# Recognition of a Flavobacterium PrcB family protein by a minibinder

A loop-borne phenylalanine, with a leucine, a methionine and acidic side chains nearby, was the landmark of this site on a protease complex subunit PrcB family protein from an unclassified Flavobacterium.

Target sequence: MKKLVVVFFAILSLSCSDDSLPIPAASLTITPVLIDKGLIFNANYNGTQHGEVIVNQSDWDNFRNNYWVDGITVAEANNINFNTQMILLVFDSPRTTGGYDAVINSISENNLNIMVQVAYSGNGDATQMPTRPYHFVKIPKSTKPVVFQ

Starting minibinder, 81 residues: FSAEELVKMLEKAIPKKSSASMIKLLARQIIVKADKNNDEALFKKAEKMLKDLMENENPEVRAMAKQVLKELKALLKKRSQ

Backbone model:
């Protein structure tokens, strides 16, 4: 079997044989629904730049109650049906100033994965306030692995 | 930060032309403090500050203020039930 990813250019128009590496199907764009995007203070939430997936109400409640104090004001945070939807959380690293941003640029689904393209950008500014950029969305529920790239 | 500190920070951020995302952070923190402390005067102060921000020269600040004011109204309605 063969048809490796390296032969990728020639294979985009072809299908073939019995593979140890499956050829990805055409991808489908997923349009997320915004829950909230912004900055938080003092989130007492460990981590670096990363993404997370929340698939049930209890994990969402735990996150909101312990790590996202501002969530009480966010109406869309109360409007999630975990029978049909799931949440993507994207966090930047904690920063010592404002001026930074974290953005979900695109989301796509192929036969193997959900692919989430994330951009972290910006530079420190004159604000002397610790911030942590975030971007939270909801998408249709899936059992496919989610890859943040 | 205390409620008083947050109000002063927001009052300073507006003439300094801080970003819409920074102003949103501060406004929401004030609302959370008002809710936690059951502080009706602070709710009214936050509402006034947000209404004033709907006239800000920056369209991103105007849109943010509209969003947060809607959030505040929804919270106040829920509290009265």
């Amino acid at each position: 079997m063969k048809k490796l990813v390296v032969v990728f250019f020639a294979i985009l128009s072809l299908s073939c044989s019995d593979d140890s590496l499956p050829i990805p199907a055409a991808s489908l764009t997923i349009t997320p629904v915004l829950i909230d995007k912004g900055l938080i203070f003092n989130a007492n939430y460990n981590g670096t730049q990363h993404g997370e997936v929340i698939v049930n109400q209890s994990d969402w409640d735990n996150f909101r109650n312990n790590y996202w104090v501002d969530g009480i004001t966010v109406a869309e945070a109360n409007n999630i049906n975990f029978n049909t939807q799931m949440i993507l959380l994207v966090f930047d690293s904690p920063r010592t100033t404002g001026g930074y941003d974290a953005v979900i640029n695109s989301i796509s689904e192929n036969n193997l994965n959900i692919m989430v393209q994330v951009a972290y950008s910006g530079n420190g500014d004159a604000t002397q306030m610790p911030t942590r950029p975030y971007h939270f969305v909801k998408i249709p529920k899936s059992t496919k692995p989610v890859v943040f790239q | 930060f205390s409620a008083e500190e947050l109000v002063k920070m927001l009052e300073k951020a507006i003439p300094k032309k801080s970003s819409a995302s920074m102003i949103k952070l501060l406004a929401r923190q004030i609302i959370v403090k008002a809710d936690k402390n059951n502080d009706e005067a602070l709710f009214k102060k936050a509402e006034k500050m947000l209404k004033d921000l709907m006239e800000n020269e920056n369209p991103e600040v105007r849109a943010m203020a509209k969003q947060v004011l809607k959030e505040l109204k929804a919270l106040l309605k829920k509290r009265s039930q």

The binder presented mainly its second helix, laying Leu25 across target Leu39, Ile40 and Phe41 and pairing Lys24 and Arg28 with target Asp36. Each variant was made from the best design so far, called the parent. All structures and changes in binding were computed; none was measured.

## 1. Arg28→Phe + Gln29→Leu

With Arg28→Phe + Gln29→Leu, predicted binding suffered. These helix 2 replacements traded a salt bridge to target Asp36 and a hydrogen bond to Asp70 for nonpolar contacts with Ile72 and Met129. The binder shifted and lost its hydrogen bond to target Thr73. The new packing apparently did not repay the polar losses.

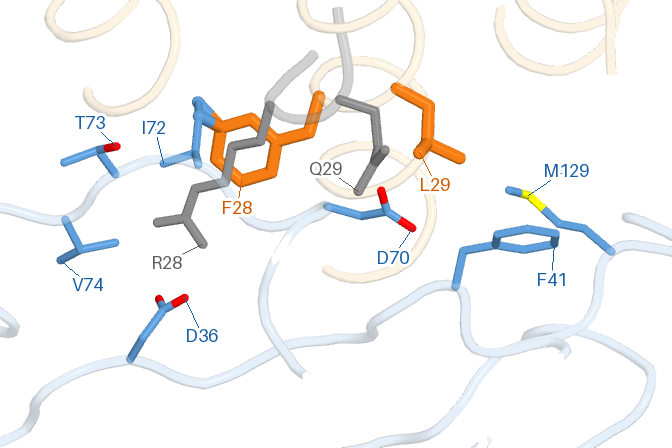
Arg28→Phe + Gln29→Leu, with old side chains gray, new ones orange, and target residues, including Asp36, Asp70 and Ile72, blue. Each close-up shows one of several predicted models, with close polar atoms joined by dashes; the text counts only contacts that most of the models share.

## 2. Lys16→Gly + Gln29→Arg

Against the parent, Lys16→Gly + Gln29→Arg was predicted to be about equivalent. Position 16, in helix 1, had no lasting contact in either form. Arg29 stayed against target Phe41 and exchanged the hydrogen bond to Asp70 for a salt bridge, perhaps gaining little once the cost of shedding water was paid. The parent was retained.

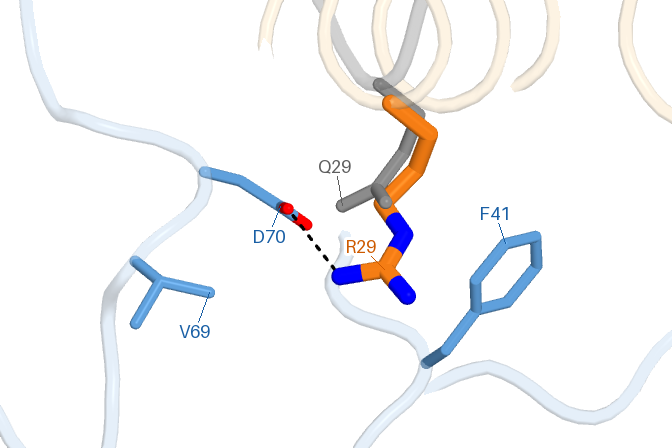
Gln29→Arg with target Phe41, Val69 and Asp70.

## 3. Leu25→Tyr + Leu26→Val

When Leu25→Tyr + Leu26→Val was introduced, modelled recognition deteriorated. Tyr25 kept leucine's partners, reached target Met129 and Thr131, and hydrogen-bonded to the Pro130 backbone, while Val26 preserved the contact with target Met129. The richer contacts did not explain the decline, although valine's low helix propensity may have contributed.

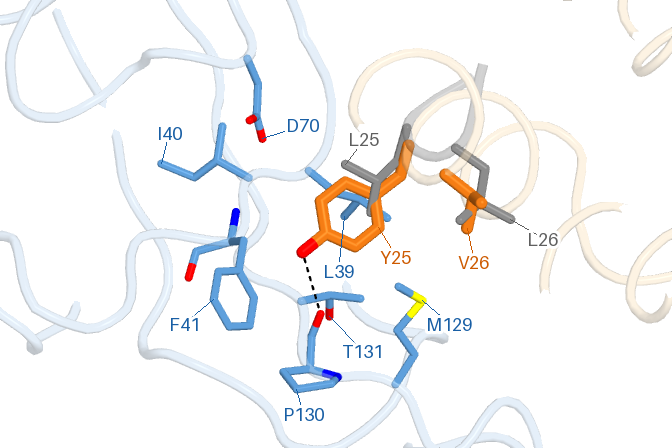
Leu25→Tyr + Leu26→Val with target Phe41, Met129 and Pro130.

## 4. Phe1→Trp + Leu25→Tyr

In the case of Phe1→Trp + Leu25→Tyr, predicted binding weakened. The binder's N-terminal residue and position 25 both left target Phe41 for Met129, which binder Met22 no longer touched. Tyr25 had now appeared in two poorer variants, suggesting that its ring was too bulky, though neither tested it alone.

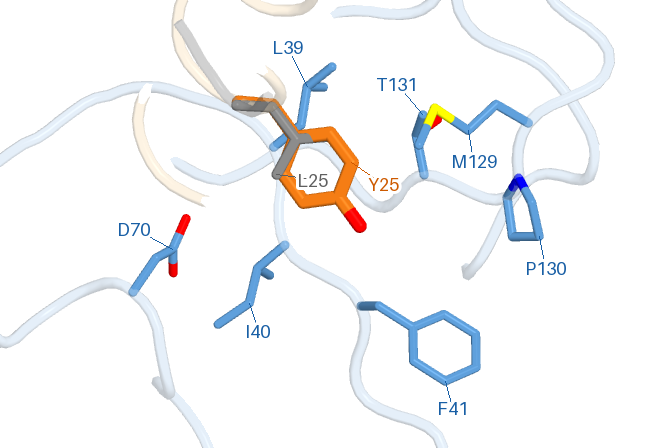
Leu25→Tyr with target Leu39, Ile40, Phe41 and Met129.

## 5. Leu6→Phe + Leu25→Asp + Glu71→Asp

Leu6→Phe + Leu25→Asp + Glu71→Asp was computed to be roughly level with the parent and was not kept. Asp25 gave up target Phe41 but hydrogen-bonded to the backbone of Leu39 and Ile40, possibly in compensation. Position 6 lost its faint contact with target Phe41. In helix 4, Asp71 surrendered the hydrogen bond to target Thr73 but escaped the like charge of Asp36.

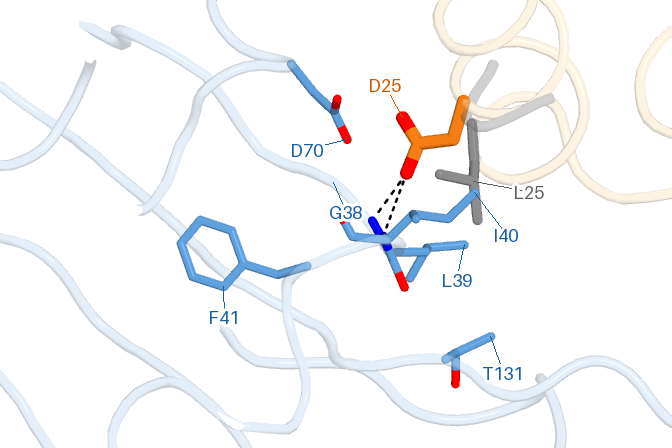
Leu25→Asp with target Gly38, Leu39, Ile40 and Phe41.

## 6. Gln29→Asn + Val32→Ala

Once Gln29→Asn + Val32→Ala was made, predicted recognition improved, and this variant became the parent. Asn29 still rested on target Phe41, without glutamine's hydrogen bond to Asp70. Ala32 shed valine's glancing contacts with target Val69, Asp70 and Ile72. No new contact accounted for the gain; smaller side chains may have let helix 2 settle more comfortably.

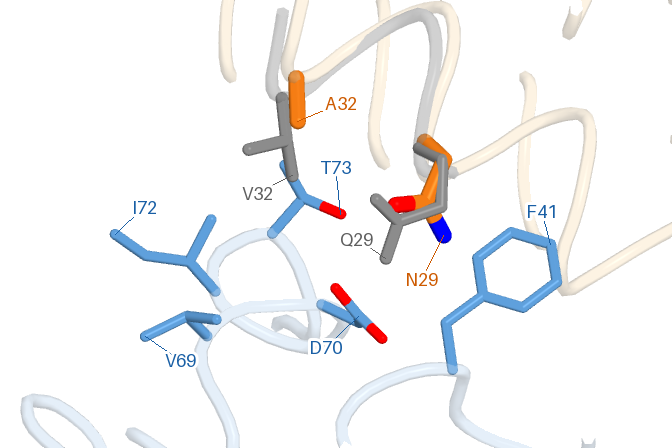
Gln29→Asn + Val32→Ala with target Phe41, Val69, Asp70 and Ile72.

## 7. Leu6→Trp + Glu71→Thr

With Leu6→Trp + Glu71→Thr, computed binding declined. Thr71 added a hydrogen bond to the backbone of target Thr73, and Trp6 extended from target Phe41 to Met129. Binder Asn29 and Met9 lost their respective contacts with those last residues, so the large indole may have displaced useful packing.

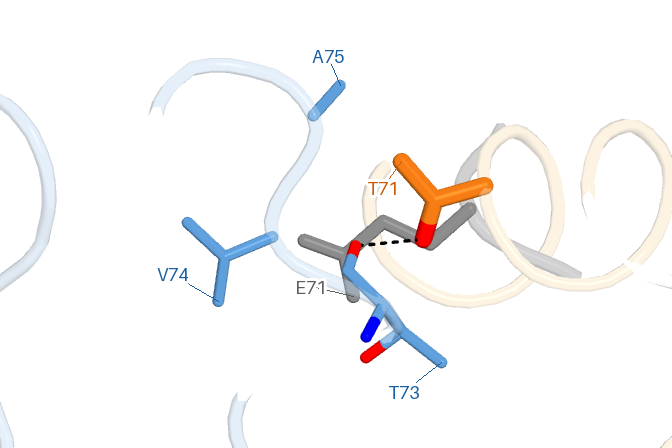
Glu71→Thr with target Thr73, Val74 and Ala75.

## 8. Leu25→Met + Glu71→Asn

Relative to the parent, Leu25→Met + Glu71→Asn was predicted to bind better and was carried forward. Met25 covered target Leu39, Ile40 and Phe41 as leucine had, and Asn71 gained a hydrogen bond to the backbone of target Thr73. Binder Arg28 newly engaged target Asp70 through a salt bridge and a backbone hydrogen bond. A more flexible side chain, the removal of a negative charge near an acidic surface, or both may have helped.

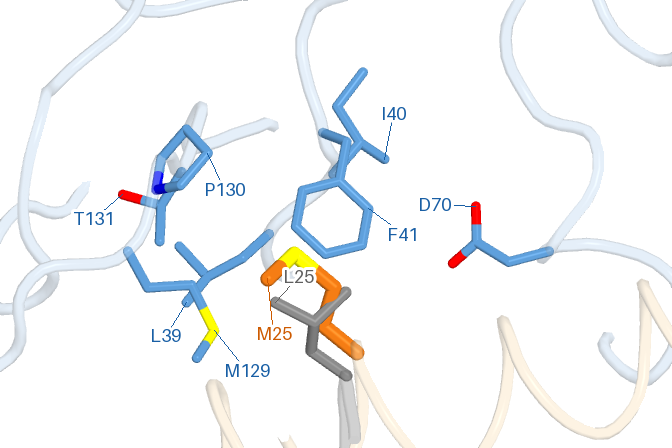
Leu25→Met with target Leu39, Ile40, Phe41 and Asp70.

## 9. Phe1→Tyr + Met9→Leu

After Phe1→Tyr + Met9→Leu, modelled recognition continued essentially unaltered, and the parent stood. Both conservative replacements kept their partners, target Phe41 and Met129 respectively. Binder Met25 gained target Thr131 while binder Leu26 lost target Phe41, apparently an even exchange.

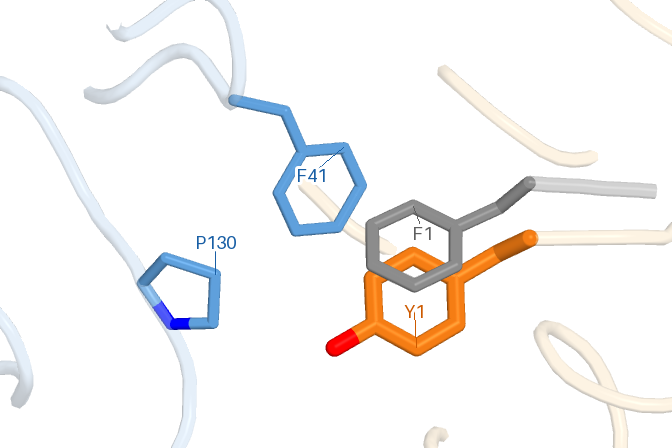
Phe1→Tyr with target Phe41 and Pro130.

## 10. Met25→Ile + Asn71→Leu

For Met25→Ile + Asn71→Leu, predicted binding suffered severely. The binder could not be placed reliably, leaving no new contacts to interpret. Leucine's side chain could not have reproduced asparagine's hydrogen bond to target Thr73, and β-branched isoleucine may have fitted poorly against target Leu39, Ile40 and Phe41.

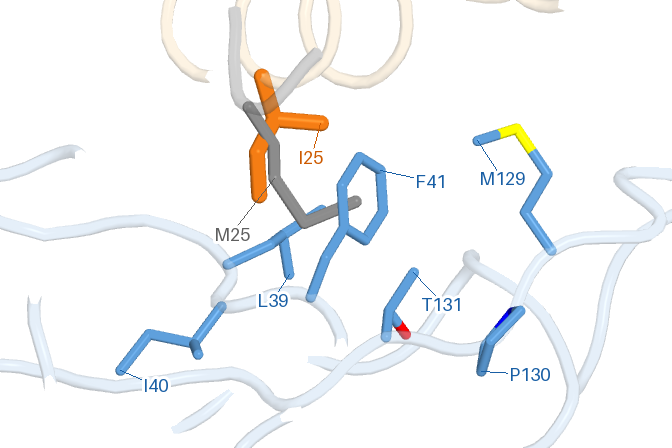
Met25→Ile with target Leu39, Ile40 and Phe41.

## 11. Met25→Leu + Asn29→Leu + Asn71→Glu

Beside the parent, Met25→Leu + Asn29→Leu + Asn71→Glu was predicted to be far worse. Binder positions 6, 25, 26 and 29 all lost target Phe41, with both new leucines turning to Met129. Glu71 hydrogen-bonded to the target backbone at Ala75 instead of Thr73, and binder Arg28 lost its hydrogen bond to target Asp70. Uncovering the phenylalanine plausibly accounted for much of the loss.

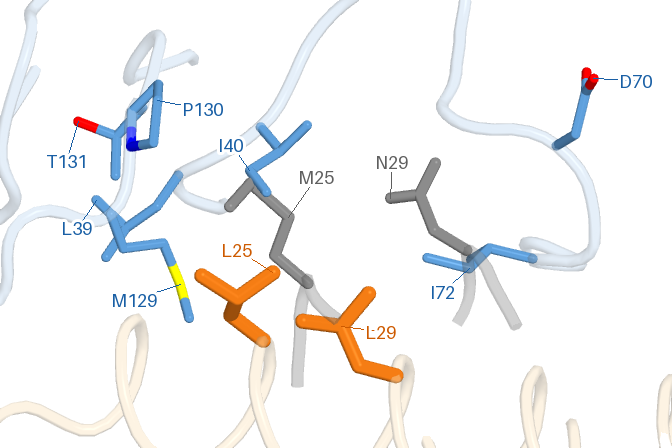
Met25→Leu + Asn29→Leu with target Leu39, Ile40, Asp70 and Met129.

## 12. Ser18→Glu + Ser21→Leu + Met25→Gln

When Ser18→Glu + Ser21→Leu + Met25→Gln was introduced, computed recognition deteriorated sharply. Loop residue 18, formerly grazing target Thr127, now put a negative charge near Asp125. Leu21 kept serine's contact with target Leu39. Gln25 hydrogen-bonded to target Asp70 and the Leu39 backbone but left Ile40, while binder Leu6 and Met22 lost target Phe41 and Thr131 respectively. Repulsion and looser packing may have outweighed the new bonds.

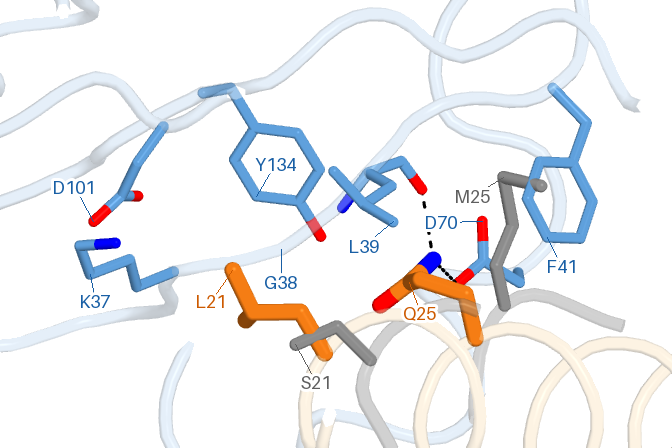
Ser21→Leu + Met25→Gln with target Gly38, Leu39, Phe41 and Asp70.

## 13. Leu26→Phe + Asn29→Thr

With Leu26→Phe + Asn29→Thr, predicted binding fell. Phe26 held target Met129 but lost Phe41, and Thr29 only brushed target Phe41 and Asp70, against which asparagine had rested. New contacts elsewhere, with target Thr131 and Ile72, seemingly could not compensate.

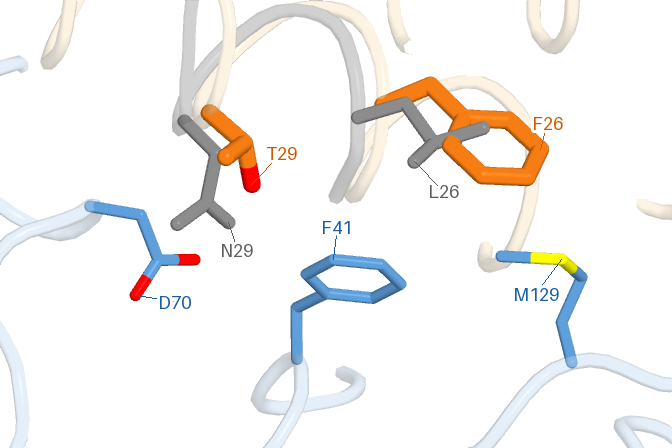
Leu26→Phe + Asn29→Thr with target Phe41, Asp70 and Met129.

## 14. Lys16→Glu + Ser21→Asp + Ala34→Gly

Lys16→Glu + Ser21→Asp + Ala34→Gly was computed to bind better than the parent and took its place. Asp21 lay against target Leu39 as serine had, and positions 16 and 34 still made no persistent contact. Binder Ser18 gained a hydrogen bond to target Thr127, suggesting an indirect benefit that could not be assigned to any one replacement.

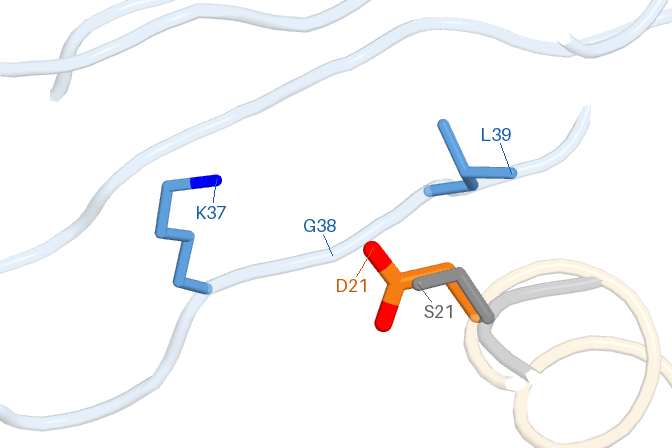
Ser21→Asp with target Lys37, Gly38 and Leu39.

## 15. Leu6→Lys + Ser18→Asp + Leu26→Pro

Once Leu6→Lys + Ser18→Asp + Leu26→Pro was made, predicted recognition deteriorated greatly, and no trustworthy arrangement of the complex emerged. In the parent, both leucines had covered target Phe41, and the serine had hydrogen-bonded to Thr127. Proline probably disrupted helix 2, while lysine brought charge to a nonpolar contact.

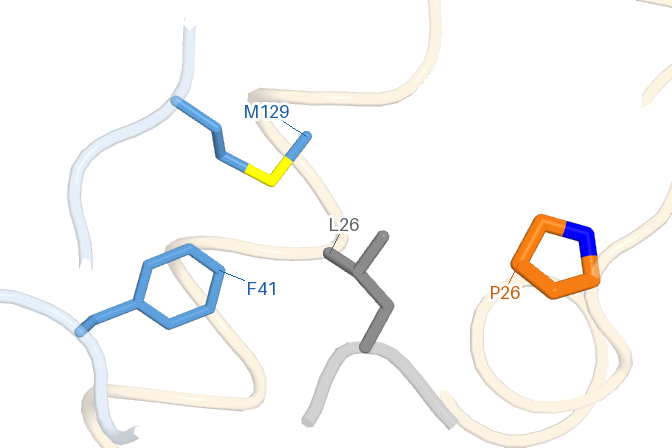
Leu26→Pro, with the variant laid onto the parent's pose, beside target Phe41 and Met129.

## 16. Met22→Tyr + Asn29→Glu

In the case of Met22→Tyr + Asn29→Glu, modelled binding suffered. Tyr22, in helix 2, retained target Thr127, Met129 and Thr131 but lost Leu39. Glu29 kept asparagine's partners while bringing a like charge to target Asp70, a likely penalty. Binder Ser18 and Leu26 also lost their respective holds on target Thr127 and Met129.

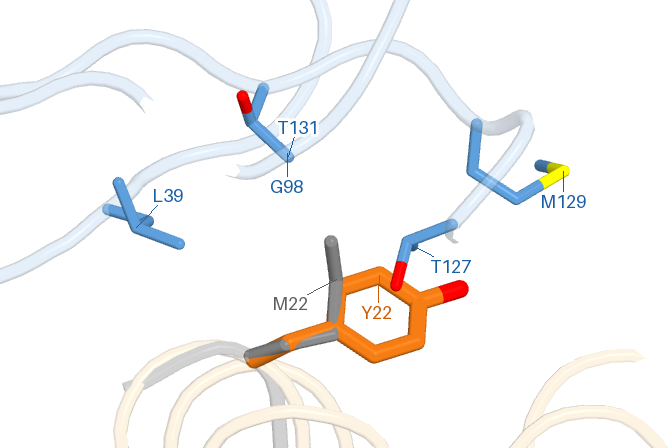
Met22→Tyr with target Leu39, Thr127, Met129 and Thr131.

## 17. Arg28→Val + Ile31→Gln

Against the parent, Arg28→Val + Ile31→Gln was predicted to be much worse. Valine forfeited arginine's salt bridges to target Asp36 and Asp70, along with its backbone hydrogen bond. Gln31 added a hydrogen bond to its existing partner, target Thr73, but binder Asp21 approached the like-charged target Asp101, and binder Leu26 left target Phe41. The missing arginine seemed the likeliest cause.

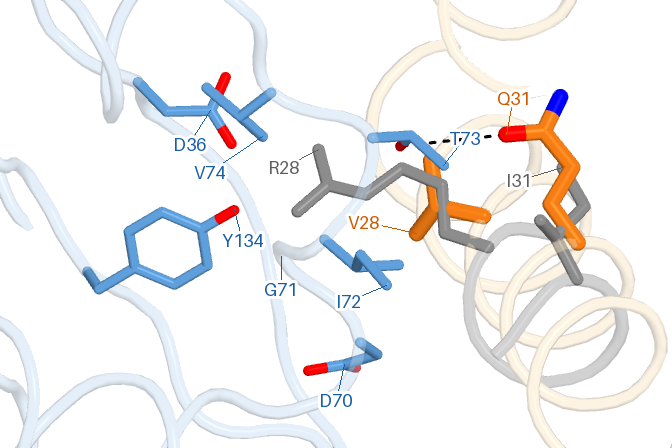
Arg28→Val + Ile31→Gln with target Asp36, Asp70 and Thr73.

## The resulting design and the preferences of the site

The best design was variant 14, predicted to bind far better than the start, with a confidently modelled interface. It carried Lys16→Glu + Ser21→Asp + Leu25→Met + Gln29→Asn + Val32→Ala + Ala34→Gly + Glu71→Asn.

Final sequence: FSAEELVKMLEKAIPEKSSADMIKMLARNIIAKGDKNNDEALFKKAEKMLKDLMENENPEVRAMAKQVLKNLKALLKKRSQ

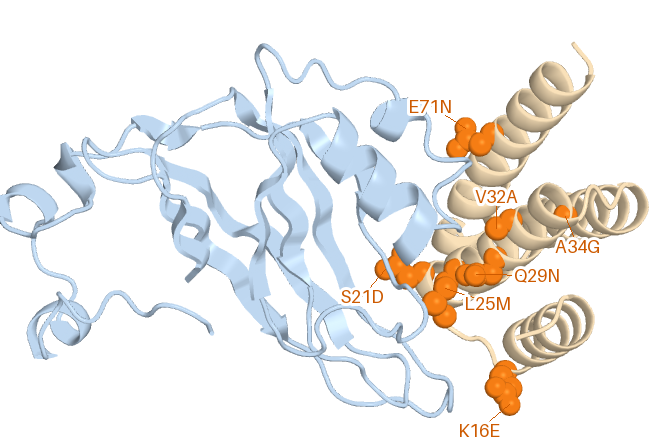
The whole final complex, with the target pale blue, the binder pale orange, and side chains that differ from the start as orange spheres.

Because replacements always came in groups, preferences at single positions remained inferences. The predictions favored nonpolar cover for target Leu39, Ile40, Phe41 and Met129, supplied by binder Met22, Met25 and Leu26 with support from Phe1, Leu6 and Met9. Flexible methionine seemed to suit position 25 best, although a backbone-bonding aspartate was tolerated.

Around this center, they favored binder Lys24 and Arg28 facing the target's aspartates, a compact asparagine at 29 alongside alanine at 32, and neutral hydrogen bonders, Ser18 and Asn71, for target Thr127 and Thr73. They disfavored variants that removed Arg28, placed glutamate near target Asp70 or Asp125, or put proline or aromatic rings into the binding face of helix 2. Extra contact with target Met129 was, in the predictions, a poor substitute for keeping Phe41 covered.